Designing a nanobody against a Streptomyces DUF427 protein

An exposed strand, a patch of aromatic and proline rings, and a pair of opposite charges each ask something different of a binder. A partner must supply backbone hydrogen bonds, cover greasy surface and accommodate the charges, all at once. This is the problem posed by our site on a DUF427 domain-containing protein from Streptomyces. Every structure here, and every gain, loss or lack of change, is estimated by computation rather than measured.

The target, which may be one domain of the protein: MAQEHTITIDRTGEHVRVVHDGQVLAESNRPLVLRETGCPPRYYLPAEDVRLDLLTPSGTHTYCPFKGTASYWSLPNAADAVWAYPDPKPEVAGIKDHLCFYDVEVLQPDEPAGAWQCDWHDRHGQTDRFA

The starting nanobody: QVQLVESGGGLVQPGGSLRLSCAASGFTFRLIMMGWFRQDPGKEREFVAALEEDGGSTAYADSVKGRFTISRDNAKNTLYLQMNNPKPEDTAVYYCARLDAETDGTTVRFYFYWGQGTQVTVSS

Modelled complex:
């Protein structure tokens, strides 16, 4: 039995920022927006726009049949809250060298940096939203 | 069209072994995932192992690494899961899967094809 799942990836000029406990972890004006069946839009930020030195590498890996194997980083009070696909599947190759955070602030004039709100029990690598 | 038929499930002792087979028919070759997933009652299906068609990368869930091996016999159009040293936590219905992908401009459309499943029970 076949189930349809779709992915689109678009580079936008949106200005986005990731803040955790008052610390800016990433800021970019060239995010990729990944839209996926059953998922909220996800912002993938170029690695050069991410403060990787502030992230703690995790030993966690998960497999997504659509995107490949994800590697994770943790924040001080948020295990595995950041992920990337270092070797993504060919169909979504554009997310290579980008990191995704469970929550991203789209910047507006006068909008202050805030604490992130997220559900980092992210089901990103799960494939059973079907049927 | 695409048919996937699992076999080889059953009761196995911890520390033993079991090999699952998935006979595939009615498909055209694509360079995307074939794999194994499993499901406990009341839970979501869980990824177990994946293999690309032409002997590319393999991937395994952390919970099965070093114990399970995925393989494929292209001449027989059959996918295998060798389950060594199974644990009671491996008890589940195991599903063979094929994932197709089609690109239409900027949209990638993925389609799963699933078998009917085969029960594996690891005695406690």
């Amino acid at each position: 039995m076949a189930q349809e799942h779709t992915i689109t990836i678009d580079r936008t000029g949106e200005h986005v920022r990731v803040v955790h406990d008052g610390q800016v972890l990433a800021e970019s004006n060239r995010p990729l927006v990944l839209r996926e069946t059953g998922c909220p839009p996800r912002y993938y930020l170029p690695a050069e726009d991410v403060r990787l030195d502030l992230l703690t590498p995790s030993g966690t890996h998960t497999y997504c049949p659509f995107k490949g194997t994800a590697s994770y980083w943790s924040l001080p009070n948020a295990a595995d809250a950041v992920w990337a696909y270092p070797d993504p599947k060919p169909e979504v190759a554009g997310i290579k060298d980008h990191l995704c955070f469970y929550d991203v602030e789209v910047l507006q004039p006068d909008e202050p940096a805030g604490a992130w709100q997220c559900d980092w029990h992210d089901r990103h690598g799960q494939t059973d939203r079907f049927a | 069209q695409v048919q996937l038929v699992e076999s080889g499930g059953g009761l196995v002792q911890p520390g033993g072994s079991l090999r699952l087979s998935c006979a595939a028919s009615g498909f055209t070759f694509r360079l995307i995932m074939m794999g194994w997933f499993r499901q406990d009652p009341g839970k979501e299906r869980e990824f177990v192992a994946a293999l690309e068609e032409d002997g590319g990368s393999t991937a395994y869930a952390d919970s099965v690494k070093g114990r399970f091996t995925i393989s494929r016999d292209n001449a027989k159009n059959t996918l295998y899961l060798q389950m060594n040293n199974p644990k009671p936590e491996d008890t589940a219905v195991y599903y063979c899967a094929r994932l197709d992908a089609e690109t239409d401009g900027t949209t990638v459309r993925f389609y799963f094809y699933w078998g009917q499943g085969t029960q594996v029970t690891v005695s406690s």

Numbering runs sequentially along each chain and follows no antibody scheme. In the starting model, the binder's CDR3 loop pairs with the target's N-terminal strand and reaches its Pro65, Phe66 and Glu91, while CDR1, CDR2 and the framework gather around the target's Tyr63. Mutations are always in the binder. Each variant is made from, and compared with, the best design so far, called the incumbent.

1. The binder's Tyr111, in CDR3, rests against the target's Ala2 and Glu4. How does threonine in place of Tyr111 affect predicted recognition of the target? Recognition improves, and this variant becomes the incumbent. Thr111 only grazes the target's Ala2 and Gln3, while the binder's Arg30 gains a salt bridge to the target's Glu91. The ring appears dispensable, and threonine, which branches at its beta carbon, may help hold the extended shape needed for strand pairing.

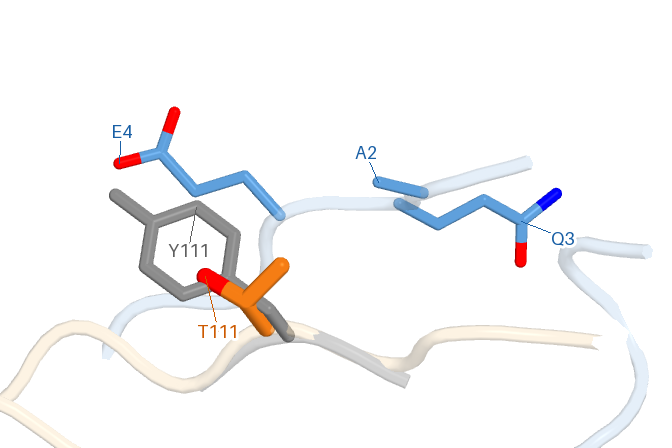
Threonine in place of Tyr111 near the target's Ala2, Gln3 and Glu4, with the old side chain gray, the new one orange and target residues blue. These views use one predicted model apiece and draw its polar contacts as dashes; the text counts only contacts that most of the models share.

2. Val108, in CDR3, makes a backbone hydrogen bond with the target's Ile7 and leans on its Glu91. Might a variant with phenylalanine in place of Val108 be expected to bind more poorly? Yes, far poorer binding is expected, and the incumbent stays. The model yields no reliable arrangement of the complex. A plausible inference is that the ring is too bulky for valine's space and disturbs the pairing of the strands.

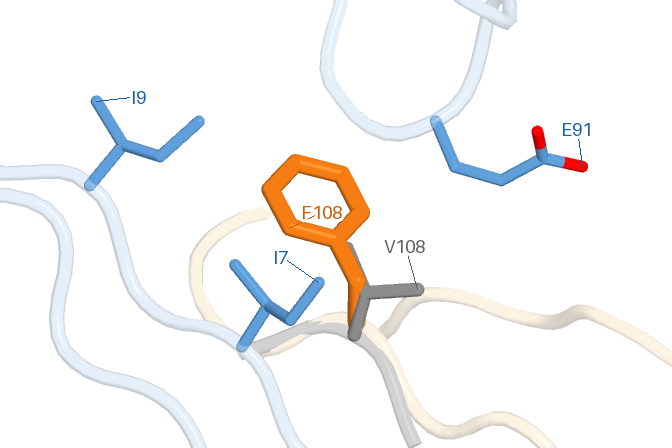
Phenylalanine in place of Val108, with the target's Ile7, Ile9 and Glu91.

3. Phe110, also in CDR3, hydrogen bonds backbone to backbone with the target's His5 and nestles among its His5, Ile7, Phe66 and Glu91. Does leucine in place of Phe110 push the predicted affinity up or down? Down, steeply, so the mutation is dropped. The binder can no longer be placed with confidence. Leucine is hydrophobic too, which suggests that this spot needs the broad, flat face of a ring.

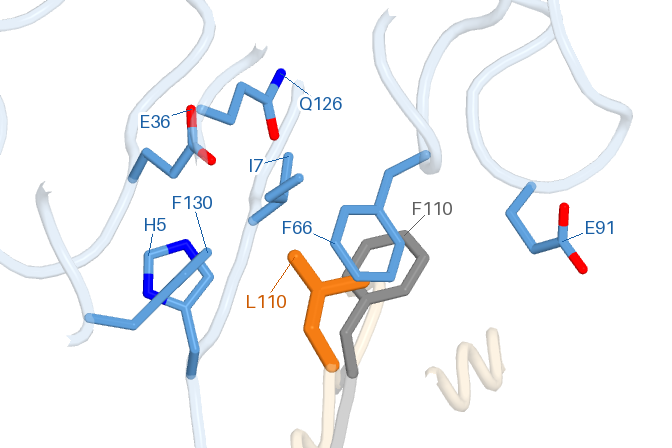
Leucine in place of Phe110, with target residues including His5, Ile7, Phe66 and Glu91.

4. Ile32, in CDR1, brushes the target's Pro65, Lys89 and Glu91, and Thr111 brushes its Ala2 and Gln3. With methionine in place of Ile32 and asparagine in place of Thr111, is the variant predicted to bind more tightly than the incumbent? No; binding is weaker, and neither mutation is kept. Met32 finds no lasting contact, and Asn111 only skims the target's strand. The binder's Arg30 and Phe110 lose their hold on the target's Glu91. The binder's Met33 gains packing on the target's Tyr63, and its Glu53 pairs with the target's Lys89 but comes near the like charge of Glu91. Both mutations remove a beta branch, which may matter, but their effects cannot be separated.

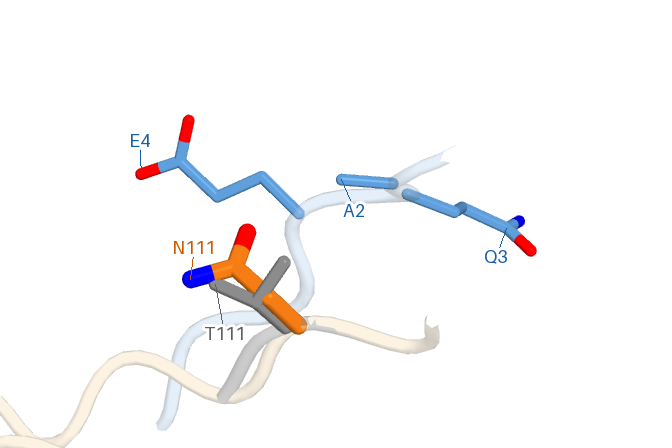
Asparagine in place of Thr111, with the target's Ala2, Gln3 and Glu4.

5. Return to Val108, with its backbone bond to the target's Ile7 and its side chain against Glu91. What does tyrosine in place of Val108 do to modelled recognition? Recognition suffers badly, and valine stays. Again no trustworthy complex emerges. A hydroxyl could in principle bond to a glutamate, but tyrosine fares like phenylalanine, pointing to ring bulk or the lost branch as the trouble.

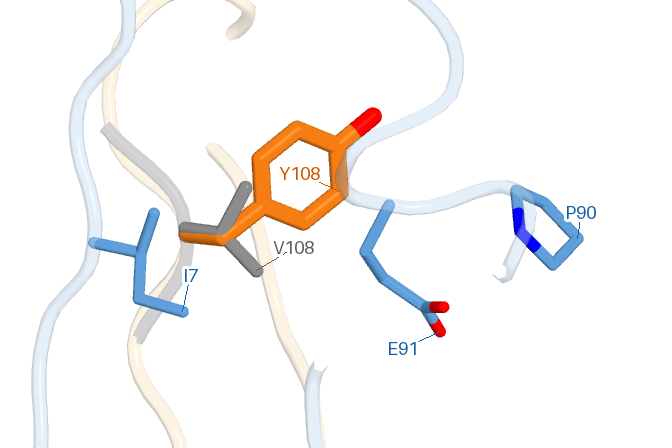
Tyrosine in place of Val108, with the target's Ile7, Pro90 and Glu91.

6. Phe110 links the target's His5 and Ile7 with the loop bearing its Phe66. Might asparagine in place of Phe110 be expected to weaken binding? Yes, greatly, and the incumbent is retained. The model settles on no convincing binding position. A small polar amide probably cannot cover this surface, and it is costly to take out of water.

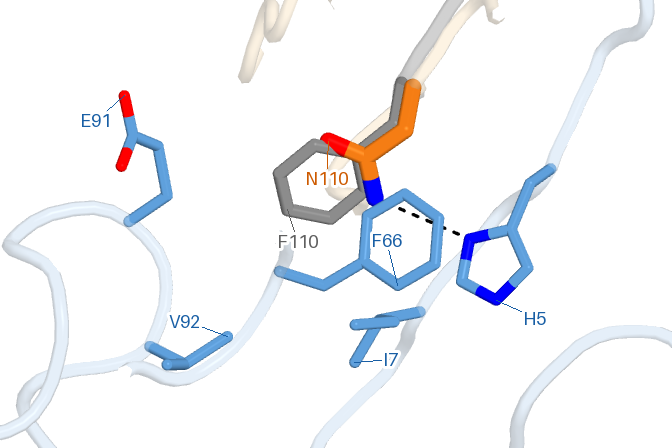
Asparagine in place of Phe110, with target residues including His5, Ile7 and Phe66.

7. Tyr113, at the end of CDR3, lies against the target's Ala2. Which way does serine in place of Tyr113 move the computed affinity? Down, so tyrosine stays. Ser113 hardly reaches that alanine. The ring probably provides useful cover at the tip of the target's strand, which so short a side chain cannot supply.

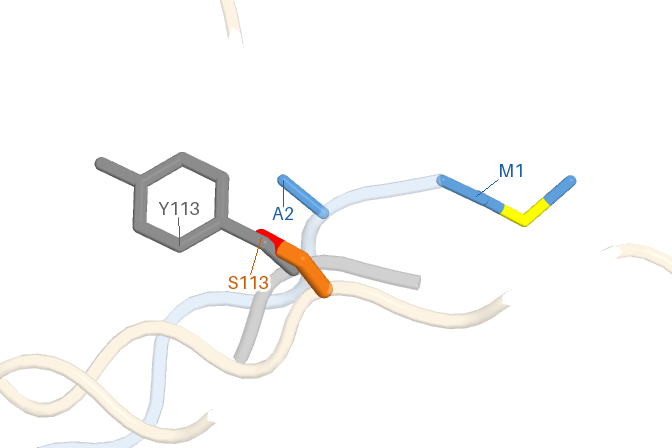
Serine in place of Tyr113, with the target's Met1 and Ala2.

8. Thr106, in CDR3, makes only glancing contact with the target's Ile7, Thr8 and Ile9. Does serine in place of Thr106 give tighter predicted binding than the incumbent? No, binding is essentially unchanged, and the mutation is not carried forward. Ser106 skims the same residues, along with the target's Asp10. Threonine's methyl group seems to contribute little here.

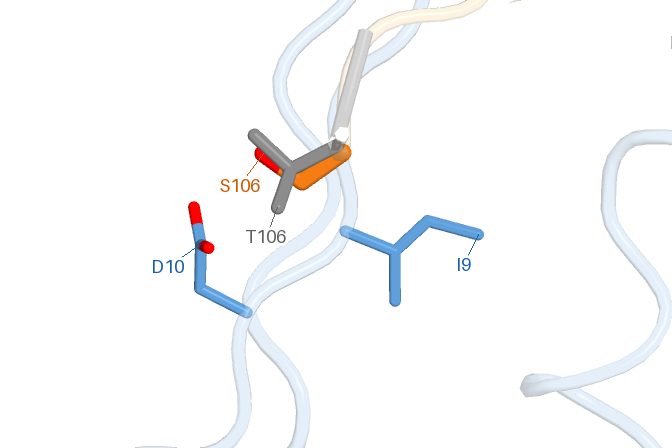
Serine in place of Thr106, with the target's Ile9 and Asp10.

9. Phe112, in CDR3, shares a backbone hydrogen bond with the target's Gln3 and presses on its Pro65 and Phe66. How does predicted recognition respond to methionine in place of Phe112? It improves, and this variant is the new incumbent. Met112 keeps the backbone bond and the Pro65 contact but gives up Phe66, and the binder's Thr107 stops packing against the target's Thr6. These losses do not explain the gain, though a flexible hydrophobic chain may fit more easily than a rigid ring.

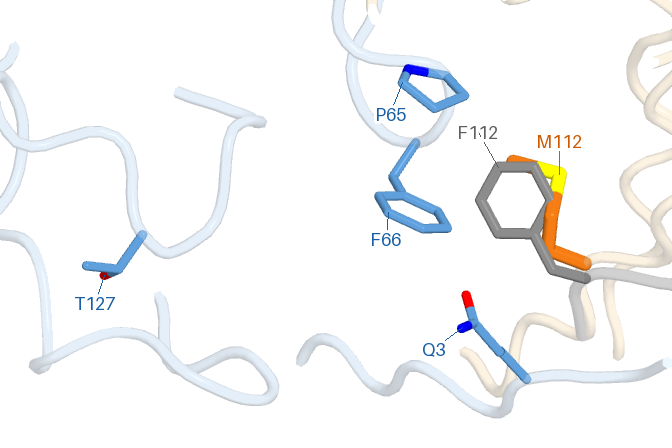
Methionine in place of Phe112, with the target's Gln3, Pro65, Phe66 and Thr127.

10. Glu52, in CDR2, hydrogen bonds to the target's Tyr63 and forms a salt bridge with its Lys89. Should we expect poorer binding with aspartate in place of Glu52? Yes, much poorer, and glutamate is kept. No dependable pose is found. Aspartate has the same charge but is one methylene shorter, so it probably cannot reach both partners.

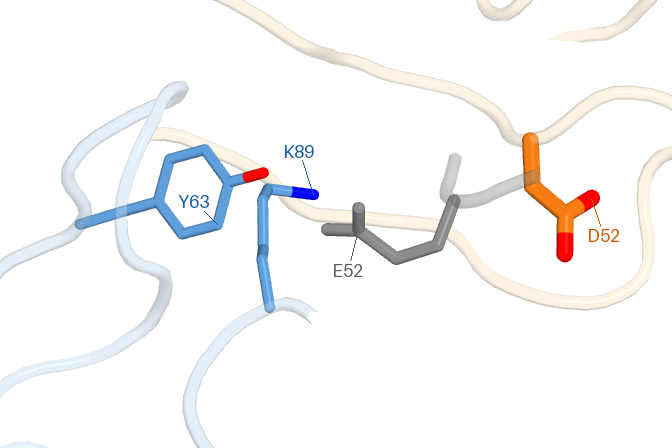
Aspartate in place of Glu52, with the target's Tyr63 and Lys89.

11. Thr111 sits lightly beside the target's Ala2 and Gln3. Does serine in place of Thr111 raise or lower the predicted affinity? It lowers it sharply, and the incumbent stands. Ser111 makes the same faint contacts, but others shift. The binder's Arg30 and Ile32 lose the target's Glu91, and its Met112 loses the target's Pro65. In exchange, the binder's Phe37, Glu53 and Ala101 meet the target's Pro65, Lys89 and Glu91, respectively. Since only a methyl group is removed, threonine's branch may be shaping the loop, a reading consistent with the tyrosine and asparagine results.

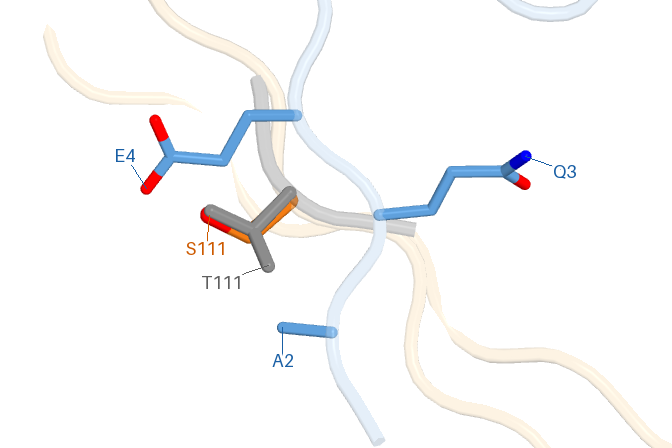
Serine in place of Thr111, with the target's Ala2, Gln3 and Glu4.

12. In the present incumbent, Thr106 skims the target's strand from Ile7 to Asp10. Is a variant with leucine in place of Thr106 modelled to bind more tightly? No; binding is weaker, and leucine is set aside. Leu106 touches that stretch just as lightly, although the binder's Ile32 gains packing on the target's Lys89. The contacts give no clear cause. Given the result with serine, this position may prefer a small polar group.

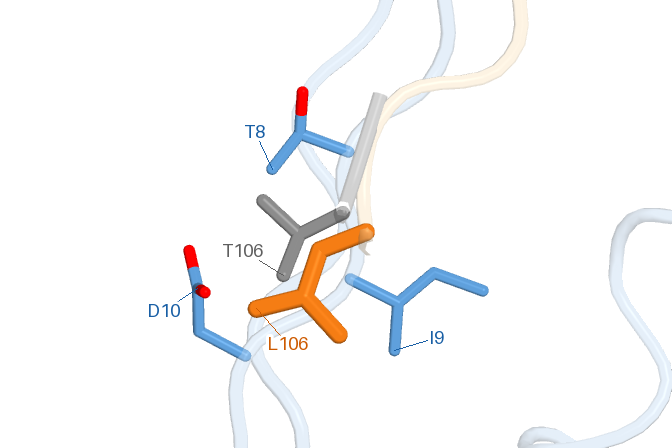
Leucine in place of Thr106, with the target's Thr8, Ile9 and Asp10.

13. Ile32 now rests on the target's Glu91, while Glu52 engages its Tyr63 and Lys89. What happens to predicted recognition with leucine in place of Ile32 and glutamine in place of Glu52? Recognition suffers severely, and both mutations are discarded. The complex cannot be modelled with confidence. Glutamine keeps glutamate's length but cannot form a salt bridge, a plausible cause, though the leucine may also be responsible.

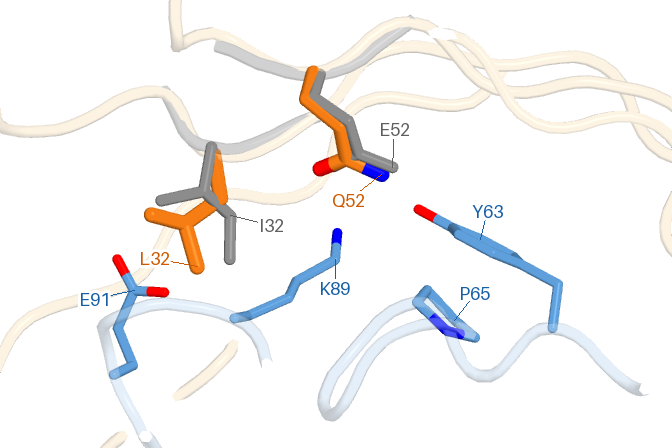
Glutamine in place of Glu52 and leucine in place of Ile32, laid onto the earlier design's pose beside the target's Tyr63, Pro65, Lys89 and Glu91.

14. Met33, in CDR1, only brushes the target's Tyr63, Pro65 and Lys89, and Asp104, in CDR3, has no lasting target contact. Might tryptophan in place of Met33, together with threonine in place of Asp104, be expected to impair binding? No; the variant should bind better, and it becomes the incumbent. Trp33 hydrogen bonds to the target's Tyr63 and lies against its Pro65, while Thr104 has no steady partner. Around the target's Glu91, the binder's Arg30, Ile32 and Phe110 lose contact and Ala101 gains it. The binder's Glu53 also nears that like charge as it bridges to the target's Lys89. An indole, with its flat face and hydrogen bond donor, suits a tyrosine and proline patch, but neither mutation is tested alone, so credit cannot be assigned.

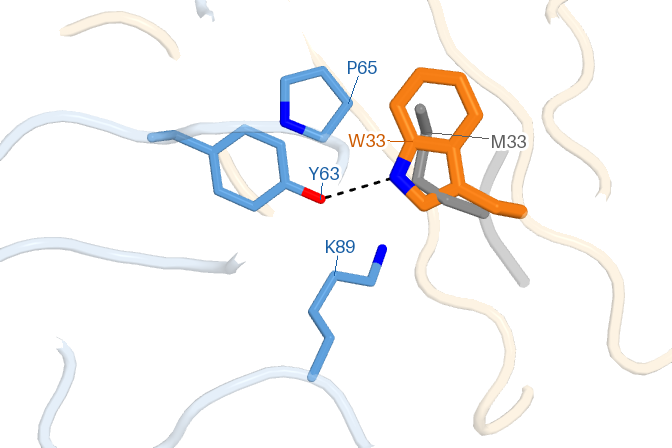
Tryptophan in place of Met33, with the target's Tyr63, Pro65 and Lys89.

15. Phe110 retains its backbone bond to the target's His5 and its packing on His5, Ile7 and Phe66. Does histidine in place of Phe110 send the predicted affinity up or down? Down, and phenylalanine stays. His110 preserves these contacts and adds a hydrogen bond to the backbone of the target's His5, while the binder's Trp33 gains packing on the target's Tyr63. A flat ring apparently sustains the pose where leucine and asparagine do not, but a smaller, more polar one probably suits these greasy neighbours less well.

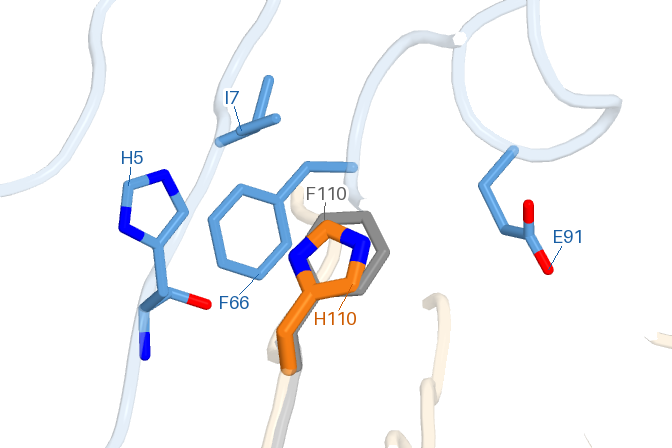
Histidine in place of Phe110, with the target's His5, Ile7, Phe66 and Glu91.

The best design overall is variant 14, which carries Trp33, Thr104, Thr111 and Met112. It is predicted to bind far better than the starting nanobody, with a confidently modelled interface.

Its sequence: QVQLVESGGGLVQPGGSLRLSCAASGFTFRLIWMGWFRQDPGKEREFVAALEEDGGSTAYADSVKGRFTISRDNAKNTLYLQMNNPKPEDTAVYYCARLDAETTGTTVRFTMYWGQGTQVTVSS

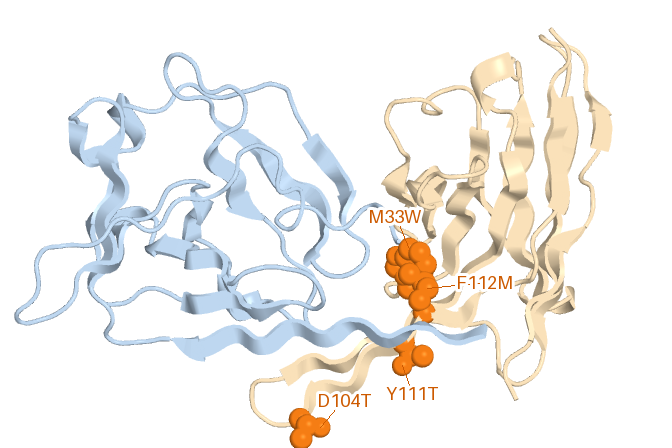
The whole final complex, with the target pale blue, the binder pale orange and side chains that differ from the start shown as orange spheres.

What does this target want from a binder? The predictions favor a strand-like partner, in which the binder's residues 106, 108, 110, 112 and 114 pair backbone to backbone with the target's Ile9, Ile7, His5, Gln3 and Met1. Along that stretch they favor a small polar residue at 106, compact valine at 108, phenylalanine at 110, branched threonine at 111, flexible methionine at 112 and tyrosine at 113.

At the target's Tyr63, Pro65 and Lys89, they favor the reach and charge of the binder's Glu52, and tentatively the indole of Trp33. The final model also has binder framework residues, including Phe37 and Glu44 through Phe47, meeting the target's C-terminal tail, though no variant tests them.

The predictions argue against rings at the binder's position 108, non-aromatic or polar replacements at 110, serine at 111 or 113, leucine at 106 and a shorter acid at 52. Even a light contact deserves care, since its side chain may be holding the loop in shape.